Substitutions in a nanobody modelled against a bacteriocin-protection protein

The target was a bacterial bacteriocin-protection protein of the YdeI/OmpD-associated family: MSQRNTRLPEPSRAQAPRERALVEAPGDTSAEGSRLSSETRSFETPLQLEAWLASHHATKQELWVRMFKKESGMPTVTWSDCVVAAIAWGWIDGQRKSLDDVSFLQRLTPRRAKSNWSKKNCEHAERLIAEGRMQPSGLAHVEAARQDGRWERAYAGSSEMVIPDDFLEALQKDPAASAFFATLDRRNLFAIYLRLQTAKRPETRQKRITTLIAELAGGKAIH

The starting binder was a nanobody (VHH): QVQLQESGGGLVQPGGSLTLSCAASGYTNNIIHIGWFRQAPGKENEGVAAIILTLDSTTYADSVKGRFTISRDNAKDTVYLRMNSLKPEDTAIYYCASFTRDYEKKEGRFYWGQGTQVTVSS

The predicted pose of the binder on its target:
Amino acid sequence: MSQRNTRLPEPSRAQAPRERALVEAPGDTSAEGSRLSSETRSFETPLQLEAWLASHHATKQELWVRMFKKESGMPTVTWSDCVVAAIAWGWIDGQRKSLDDVSFLQRLTPRRAKSNWSKKNCEHAERLIAEGRMQPSGLAHVEAARQDGRWERAYAGSSEMVIPDDFLEALQKDPAASAFFATLDRRNLFAIYLRLQTAKRPETRQKRITTLIAELAGGKAIH
Amino acid sequence: QVQLQESGGGLVQPGGSLTLSCAASGYTNNIIHIGWFRQAPGKENEGVAAIILTLDSTTYADSVKGRFTISRDNAKDTVYLRMNSLKPEDTAIYYCASFTRDYEKKEGRFYWGQGTQVTVSS
Repeated sequence: MSQRNTRLPEPSRAQAPRERALVEAPGDTSAEGSRLSSETRSFETPLQLEAWLASHHATKQELWVRMFKKESGMPTVTWSDCVVAAIAWGWIDGQRKSLDDVSFLQRLTPRRAKSNWSKKNCEHAERLIAEGRMQPSGLAHVEAARQDGRWERAYAGSSEMVIPDDFLEALQKDPAASAFFATLDRRNLFAIYLRLQTAKRPETRQKRITTLIAELAGGKAIH
Repeated sequence: QVQLQESGGGLVQPGGSLTLSCAASGYTNNIIHIGWFRQAPGKENEGVAAIILTLDSTTYADSVKGRFTISRDNAKDTVYLRMNSLKPEDTAIYYCASFTRDYEKKEGRFYWGQGTQVTVSS
């Protein structure tokens, strides 16, 4: 349970008009078929957020959840609540941005059909299924990911791809290599990662770094 | 950690224009480069444009040079991709991505947004 009860520097409870303004925000005034618009809502409990998703997951393309900072003392759903609720309904969390001194916005959107799954989100989905909380729209995304291998890769691949600091230092000294690196696709990034992760000896590692930087500076794809 | 959110996608006719936005939050002071990737149906992800903050420079894929412009509003931690002269082959999901240094772990990490759909069709 989230506890957001430390500070209320500006009009939290006494001026709940921000909550009223959010209620009358674009989501309330959107006309079907006239436009796509942002909708901003606050929720005190995960059940309230889940109820919104139950009513709107198939028709809306976006929800900005207003969440209050811990210091505000205001009851609010947490980021974790948003992640779990979104997965249950086939949605996914996105950008978080500041709204005012006491609150943030967390964006939720429908999950794209081929989006990747992290191990953590797979674990959330498994828990939702076991608890009987997974909804048909969320389960459809899980089943698609199971069928096309994304689910298995999420469990098999536990670490995110990272690029080590010694390579980064060499890269940053070469402007042409840096420019080409910044536009490399994931396949080439993974190839760099593998060549660096498999270099055991310092001499071998340094030679691979030098070679990789030279290839990047020449605009040559690694894969 | 860095969080990225894209906006500005949509349907546009060939020859038209769109501007995508990417709002960055979190540890944005450690970003090495930030930019745009895209993935068309049935194709692999490809880099489109990036700002290399450590070099104060920009770079573009050959397929978009002269048509796309990347820019940044430092005050808002927001990166823009202005896309002109759009072609059907530009149809893709466009992802904002950042490459960010973690000085404590001595590594660079990629952070990706959820993507925004751009569709170019008549």

Residues were numbered sequentially along each chain, not by an antibody scheme. The site on the target ran from a loop containing Val162 and Ile163 through a largely helical stretch from Asp165 to Leu189. It offered an acidic patch (Asp165, Glu169), hydrophobic side chains (Ile163, Leu168, Phe181, Leu189) and a helix face bearing the small Ala179 and Ala182. In the starting model, the nanobody's third complementarity-determining region (CDR3) lay along the target loop and reached the acidic and hydrophobic residues. CDR1 and CDR2 covered the alanines, while the framework met target Thr183, Arg186 and Arg187.

However plausible they appear, the structures and binding effects described here were all computed, and none was measured. Each mutant was made from, and compared with, the best design at that point, called the template.

Mutant 1. Tyrosine in place of His33, in CDR1, was predicted to diminish binding sharply. The histidine had rested against target Ala182, and the mutant could not be placed reliably on the target. The larger ring may have been hard to accommodate in this template, although no dependable contacts were available to confirm that.

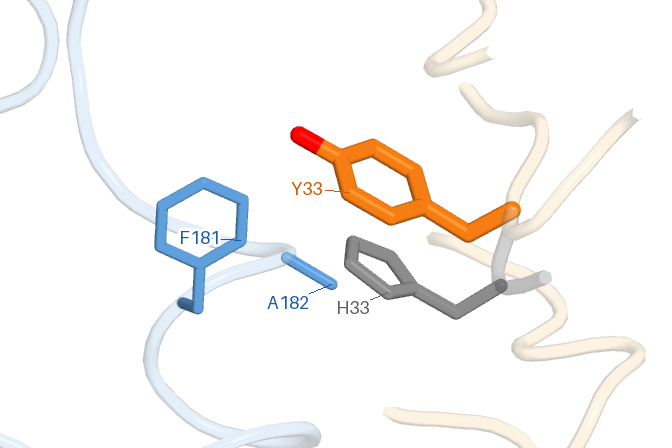
Tyrosine in place of His33 near target Phe181 and Ala182, with the old side chain in gray, the new one in orange and target residues in blue. Here and below, any dashes link polar atoms that lie close in one sampled model; the text counts only contacts that most of the models share.

Mutant 2. With histidine in place of Lys106, in CDR3, the design scored level with the template and was not adopted. Both residues lay against target Asp165 and shared a main-chain hydrogen bond with it, an interaction that needs no particular side chain. Histidine added a hydrogen bond to Asp165, but binder Arg101 lost its bond to target Gln172, so the changes may have cancelled.

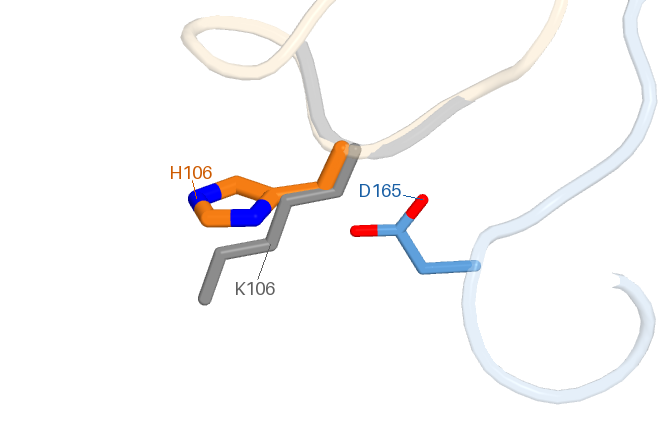
Histidine in place of Lys106, with target Asp165.

Mutant 3. Alanine in place of Gly35, in CDR1, was expected to enhance affinity. Glycine had made no consistent contact, whereas alanine just reached target Ala182, and the nanobody shifted on the target. So light a contact seemed insufficient to explain the gain, and the added methyl group may also have steadied the nanobody or improved its seating. This mutant became the template.

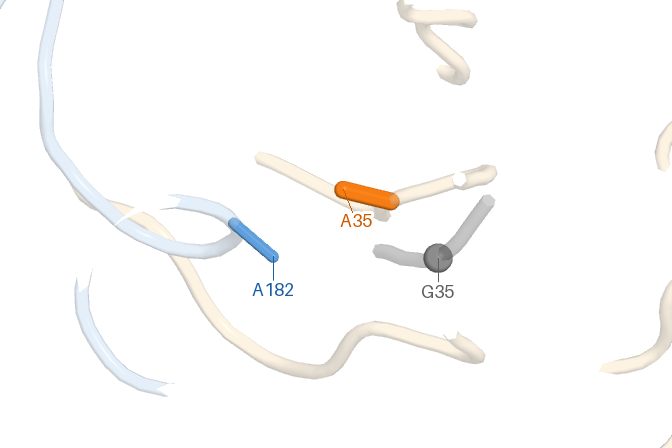
Alanine in place of Gly35, with target Ala182.

Mutant 4. The design carrying isoleucine in place of Phe110, in CDR3, underperformed in silico. The phenyl ring had spanned target Ile163, Phe181 and Leu189, of which isoleucine reached only Leu189. Hydrophobic character alone was apparently not enough to cover this patch.

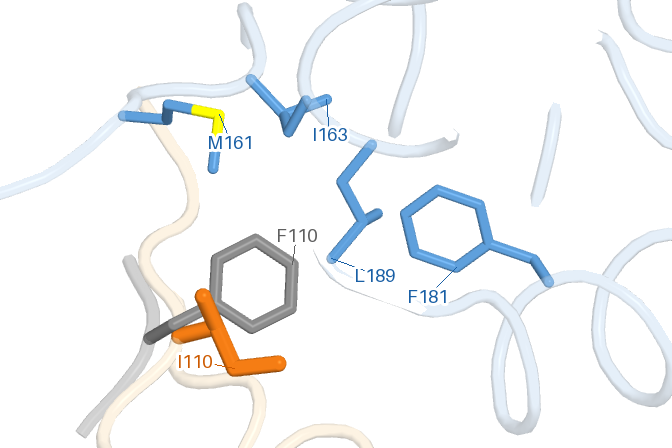
Isoleucine in place of Phe110, with target Met161, Ile163, Phe181 and Leu189.

Mutant 5. Valine in place of Arg101 and methionine in place of Gly108, both in CDR3, were together expected to reduce affinity greatly. Arg101 had formed salt bridges with target Asp165 and Glu169 and a hydrogen bond with Gln172, while Gly108 had bonded backbone to backbone with target Ile163. No trustworthy complex emerged for the mutant. Lost charge pairing, crowding beside the target loop, or both could have been responsible.

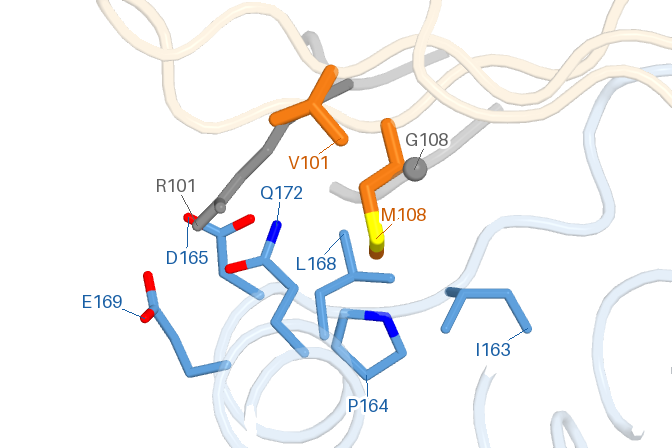
Valine in place of Arg101 and methionine in place of Gly108, overlaid on the template's pose beside target Ile163, Asp165, Glu169 and Gln172.

Mutant 6. Glutamine in place of Glu107, in CDR3, left predicted binding essentially unchanged, and the template was kept. Glutamine preserved both the contact with target Val162 and the backbone hydrogen bond to Asp165, while binder Arg109 moved from target Val162 to Ser159. The negative charge at position 107 therefore seemed to contribute little.

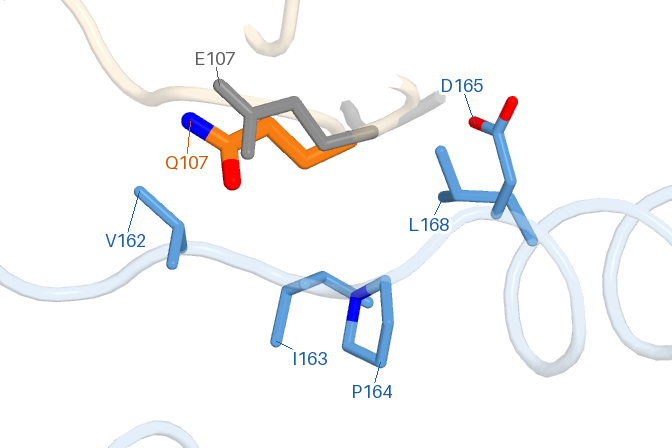
Glutamine in place of Glu107, with target Val162 through Asp165 and Leu168.

Mutant 7. A design combining methionine in place of Ala50, in CDR2, with histidine in place of Lys106 scored far below the template. Ala50 had sat against target Ala182 and Lys106 against target Asp165, but the mutant's position was uncertain. Because the histidine had been neutral alone on the earlier template, methionine was the likelier cause, probably being too long for a spot where alanine met alanine.

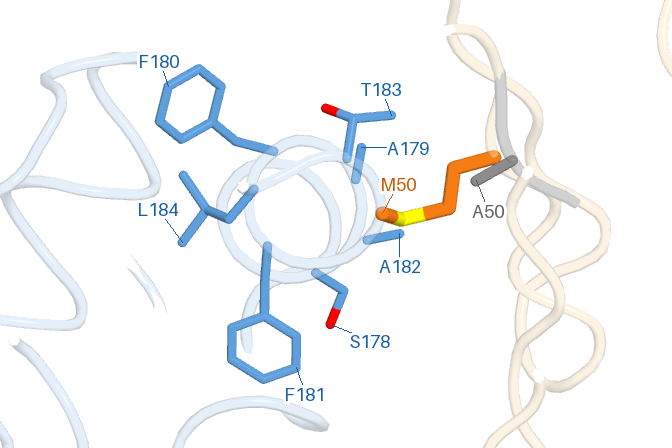
Methionine in place of Ala50, overlaid on the template's pose beside target Ser178 through Leu184.

Mutant 8. Proline in place of Arg101 was predicted to diminish binding severely, and it gave no reliable binding mode. The substitution removed the side chain that had paired with target Asp165 and Glu169 and bonded to Gln172. Proline also restricts the backbone, so a distorted CDR3 may have compounded the loss of positive charge opposite the acidic patch.

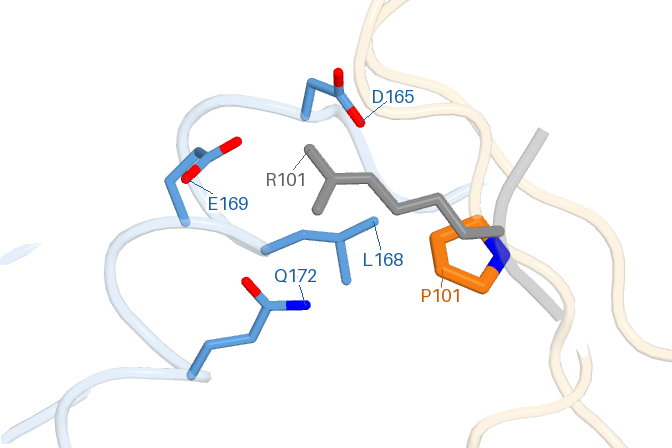
Proline in place of Arg101, overlaid on the template's pose beside target Asp165, Leu168, Glu169 and Gln172.

Mutant 9. With isoleucine in place of Thr59, in CDR2, the design scored below the template. Isoleucine kept the contact with target Ala179 and also reached Thr183, and binder Phe37 newly touched target Asp185. These added contacts did not explain the decline.

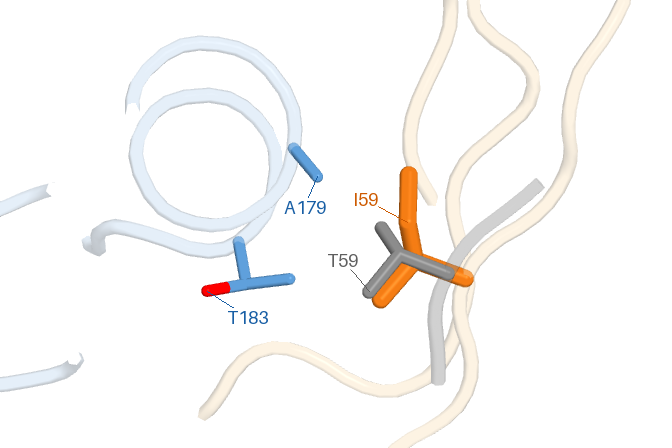
Isoleucine in place of Thr59, with target Ala179 and Thr183.

Mutant 10. Glycine in place of Phe99, in CDR3, was expected to reduce affinity by a wide margin. The ring had nestled against target Ile163, Leu168 and Phe181, and without it the complex could not be modelled with confidence. Removing the whole side chain probably left this hydrophobic surface uncovered and may have loosened the base of the loop.

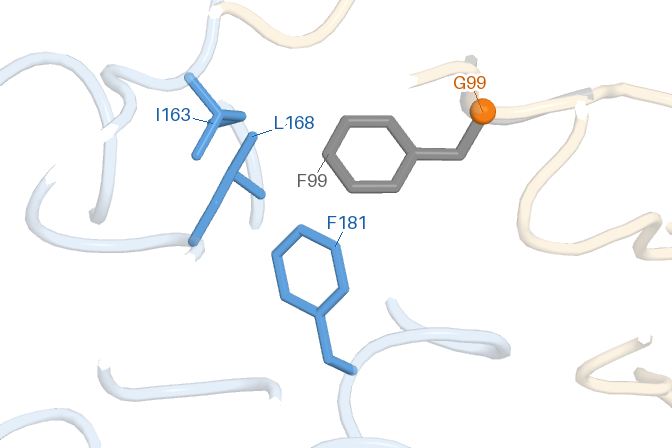
Glycine in place of Phe99, overlaid on the template's pose beside target Ile163, Leu168 and Phe181.

Mutant 11. The design with glycine in place of Ile52, in CDR2, underperformed badly in silico. Isoleucine had covered target Ala179 and Ala182, and the mutant found no well-defined position. Alanines project little from a helix, so the binder presumably had to supply the nonpolar bulk at this point.

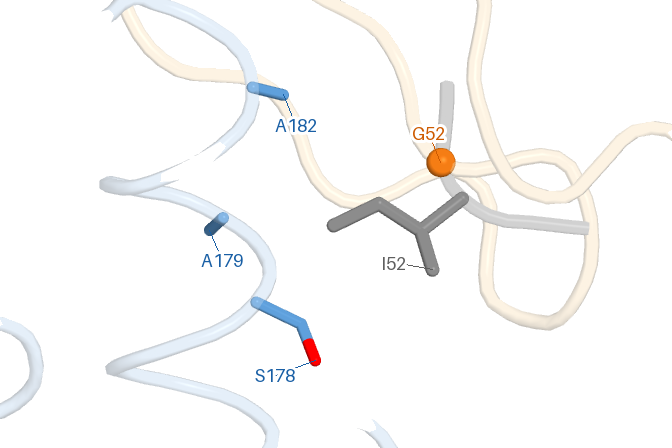
Glycine in place of Ile52, with target Ser178, Ala179 and Ala182.

Mutant 12. Leucine in place of Phe99 was predicted to boost binding. Where phenylalanine had pressed on target Ile163, Leu168 and Phe181, leucine only grazed Leu168 and Phe181, so the contacts did not account for the gain. Taken with the glycine result, this suggested that the position needed a hydrophobic side chain but accommodated a smaller, more flexible one better than a ring. Leu99 joined Ala35 in the template.

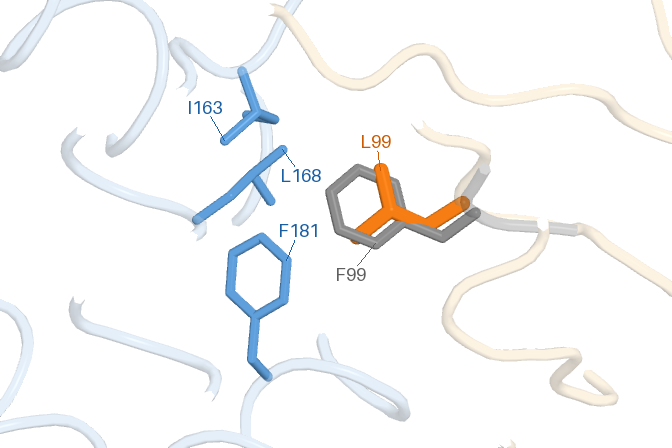
Leucine in place of Phe99, with target Ile163, Leu168 and Phe181.

Mutant 13. Tyrosine in place of Lys106, together with methionine in place of Phe110, scored below the template. Tyrosine kept lysine's interactions with target Asp165. Methionine retained target Leu189 but lost Ile163 and Phe181, and binder Arg109 lost contact with target Val162. The resemblance to mutant 4 pointed toward position 110, although neither substitution was tested alone.

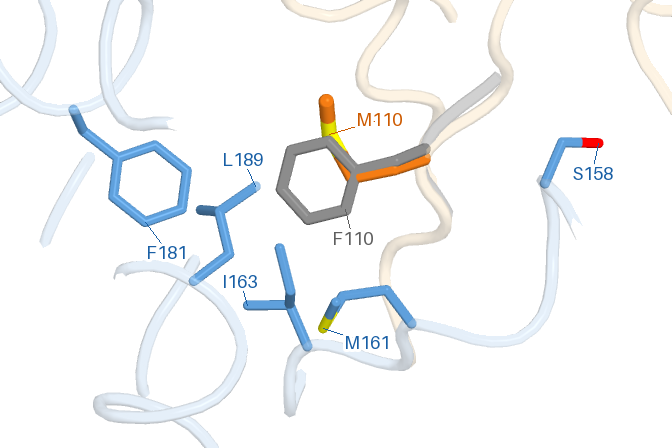
Methionine in place of Phe110, with target Ser158, Met161, Ile163, Phe181 and Leu189.

Mutant 14. Threonine in place of Ile31, in CDR1, and glycine in place of Glu107 were jointly expected to enhance affinity. Neither residue at position 31 made steady contact with the target. Gly107 gave up glutamate's contact with target Val162 and formed a backbone hydrogen bond to Asp165, as Glu107 had in an earlier template. Binder Lys105 now met Val162, while Arg101 lost its salt bridge to target Glu169 and Lys106 lay less closely against Asp165. Glycine may have let CDR3 settle more comfortably, but the gain could not be assigned to either substitution, and both were carried forward.

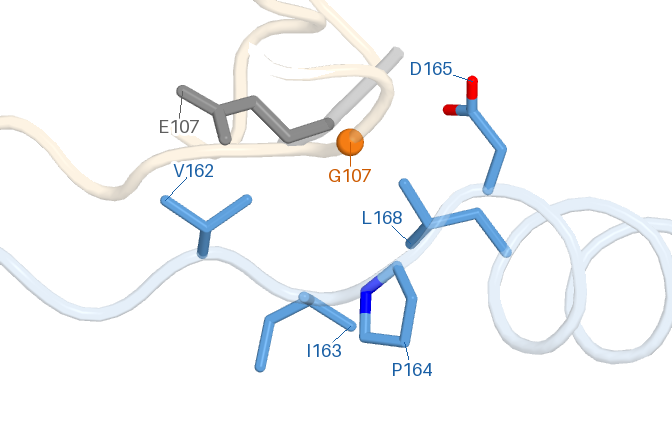
Glycine in place of Glu107, with target Val162 through Asp165 and Leu168.

Mutant 15. Glutamine in place of Ile52, combined with asparagine in place of Arg109 in CDR3, was predicted to diminish binding greatly. Glutamine left target Ala179 and Ala182 to lie against Ser178 and hydrogen-bond to its backbone. Arg109 had formed a salt bridge with target Glu160 and leaned on Val162, whereas asparagine merely brushed Met161 and Val162. The new bond apparently could not offset the combined loss of nonpolar cover and charge pairing.

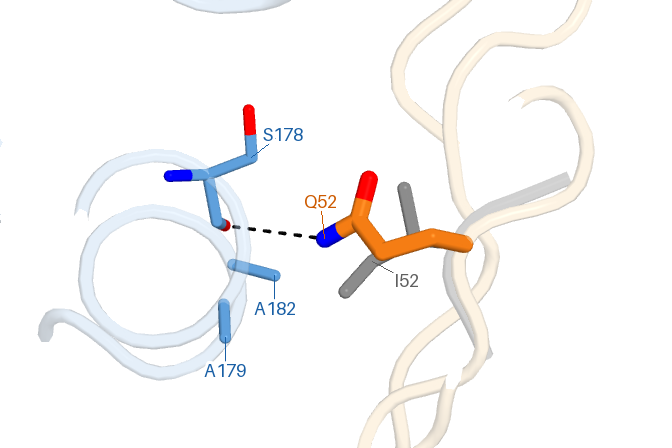
Glutamine in place of Ile52, with target Ser178, Ala179 and Ala182.

Mutant 16. With tyrosine in place of both His33 and Phe110, the design underperformed in silico. Tyr33 touched target Phe181 and Ala182, as histidine did in this template, so the loss of a defined complex seen in mutant 1 did not recur. Tyr110 kept target Ile163 and Leu189 but lost Phe181, a possible cause that this pairing could not isolate.

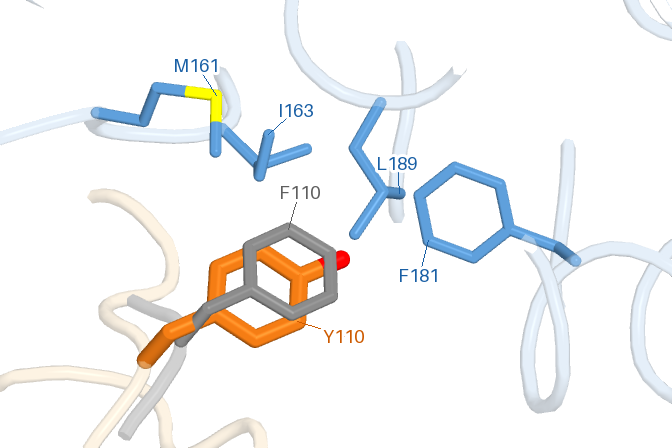
Tyrosine in place of Phe110, with target Met161, Ile163, Phe181 and Leu189.

Mutant 17. Tyrosine in place of Phe110, on its own, scored below the template. The ring again held target Ile163 and Leu189 while losing Phe181, which suggested that a polar hydroxyl sat poorly in this hydrophobic patch. This substitution could thus have accounted for the decline of mutant 16.

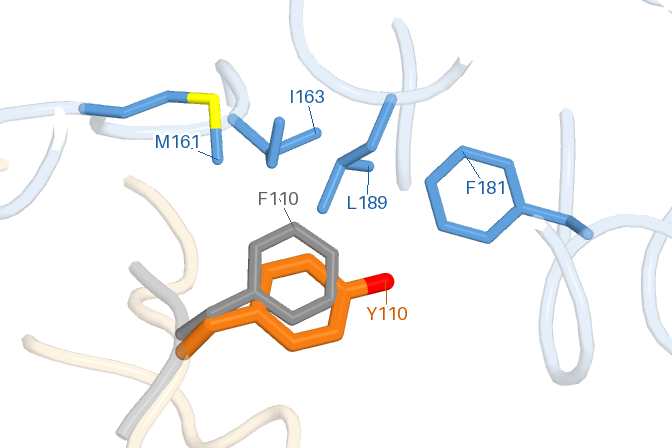
Tyrosine in place of Phe110, shown among target Met161, Ile163, Phe181 and Leu189.

The best design overall was mutant 14, which far outperformed the starting nanobody in silico and gave a confidently predicted interface. It carried threonine in place of Ile31, alanine in place of Gly35, leucine in place of Phe99 and glycine in place of Glu107.

Its sequence was: QVQLQESGGGLVQPGGSLTLSCAASGYTNNTIHIAWFRQAPGKENEGVAAIILTLDSTTYADSVKGRFTISRDNAKDTVYLRMNSLKPEDTAIYYCASLTRDYEKKGGRFYWGQGTQVTVSS

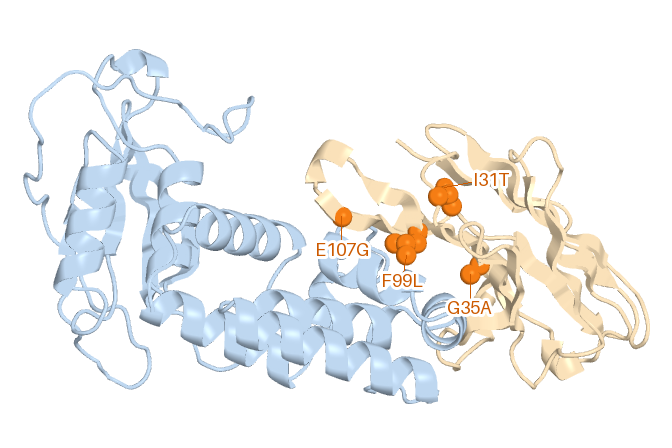
The whole final complex, with the target in pale blue, the binder in pale orange and the side chains that differ from the start as orange spheres.

Taken together, the predictions favored a binder with closely fitted nonpolar side chains over the target's helices. Phenylalanine suited binder position 110, where it bridged target Ile163, Phe181 and Leu189, while position 99 did best with leucine and fared very poorly with glycine. Opposite target Ala179 and Ala182, the preferred binder residues were the bulky, nonpolar Ile52, the small Ala35 and Ala50, and His33 and Thr59.

Along the target loop and acidic patch, the predictions favored main-chain hydrogen bonds from binder residues 106 to 108 to target Ile163 and Asp165, flanked by positive charge. Binder Arg101 paired with target Asp165, and binder Arg109 with target Glu160, although Arg109 was never changed alone. The side chains at binder positions 106 and 107 tolerated change. The models argued against stripping position 52 or 99 to glycine, replacing Arg101 or Phe110, and putting isoleucine at 59. On the weaker evidence of paired substitutions, they also disfavored bulk at 50 or 108, a polar side chain at 52 and loss of the charge at 109.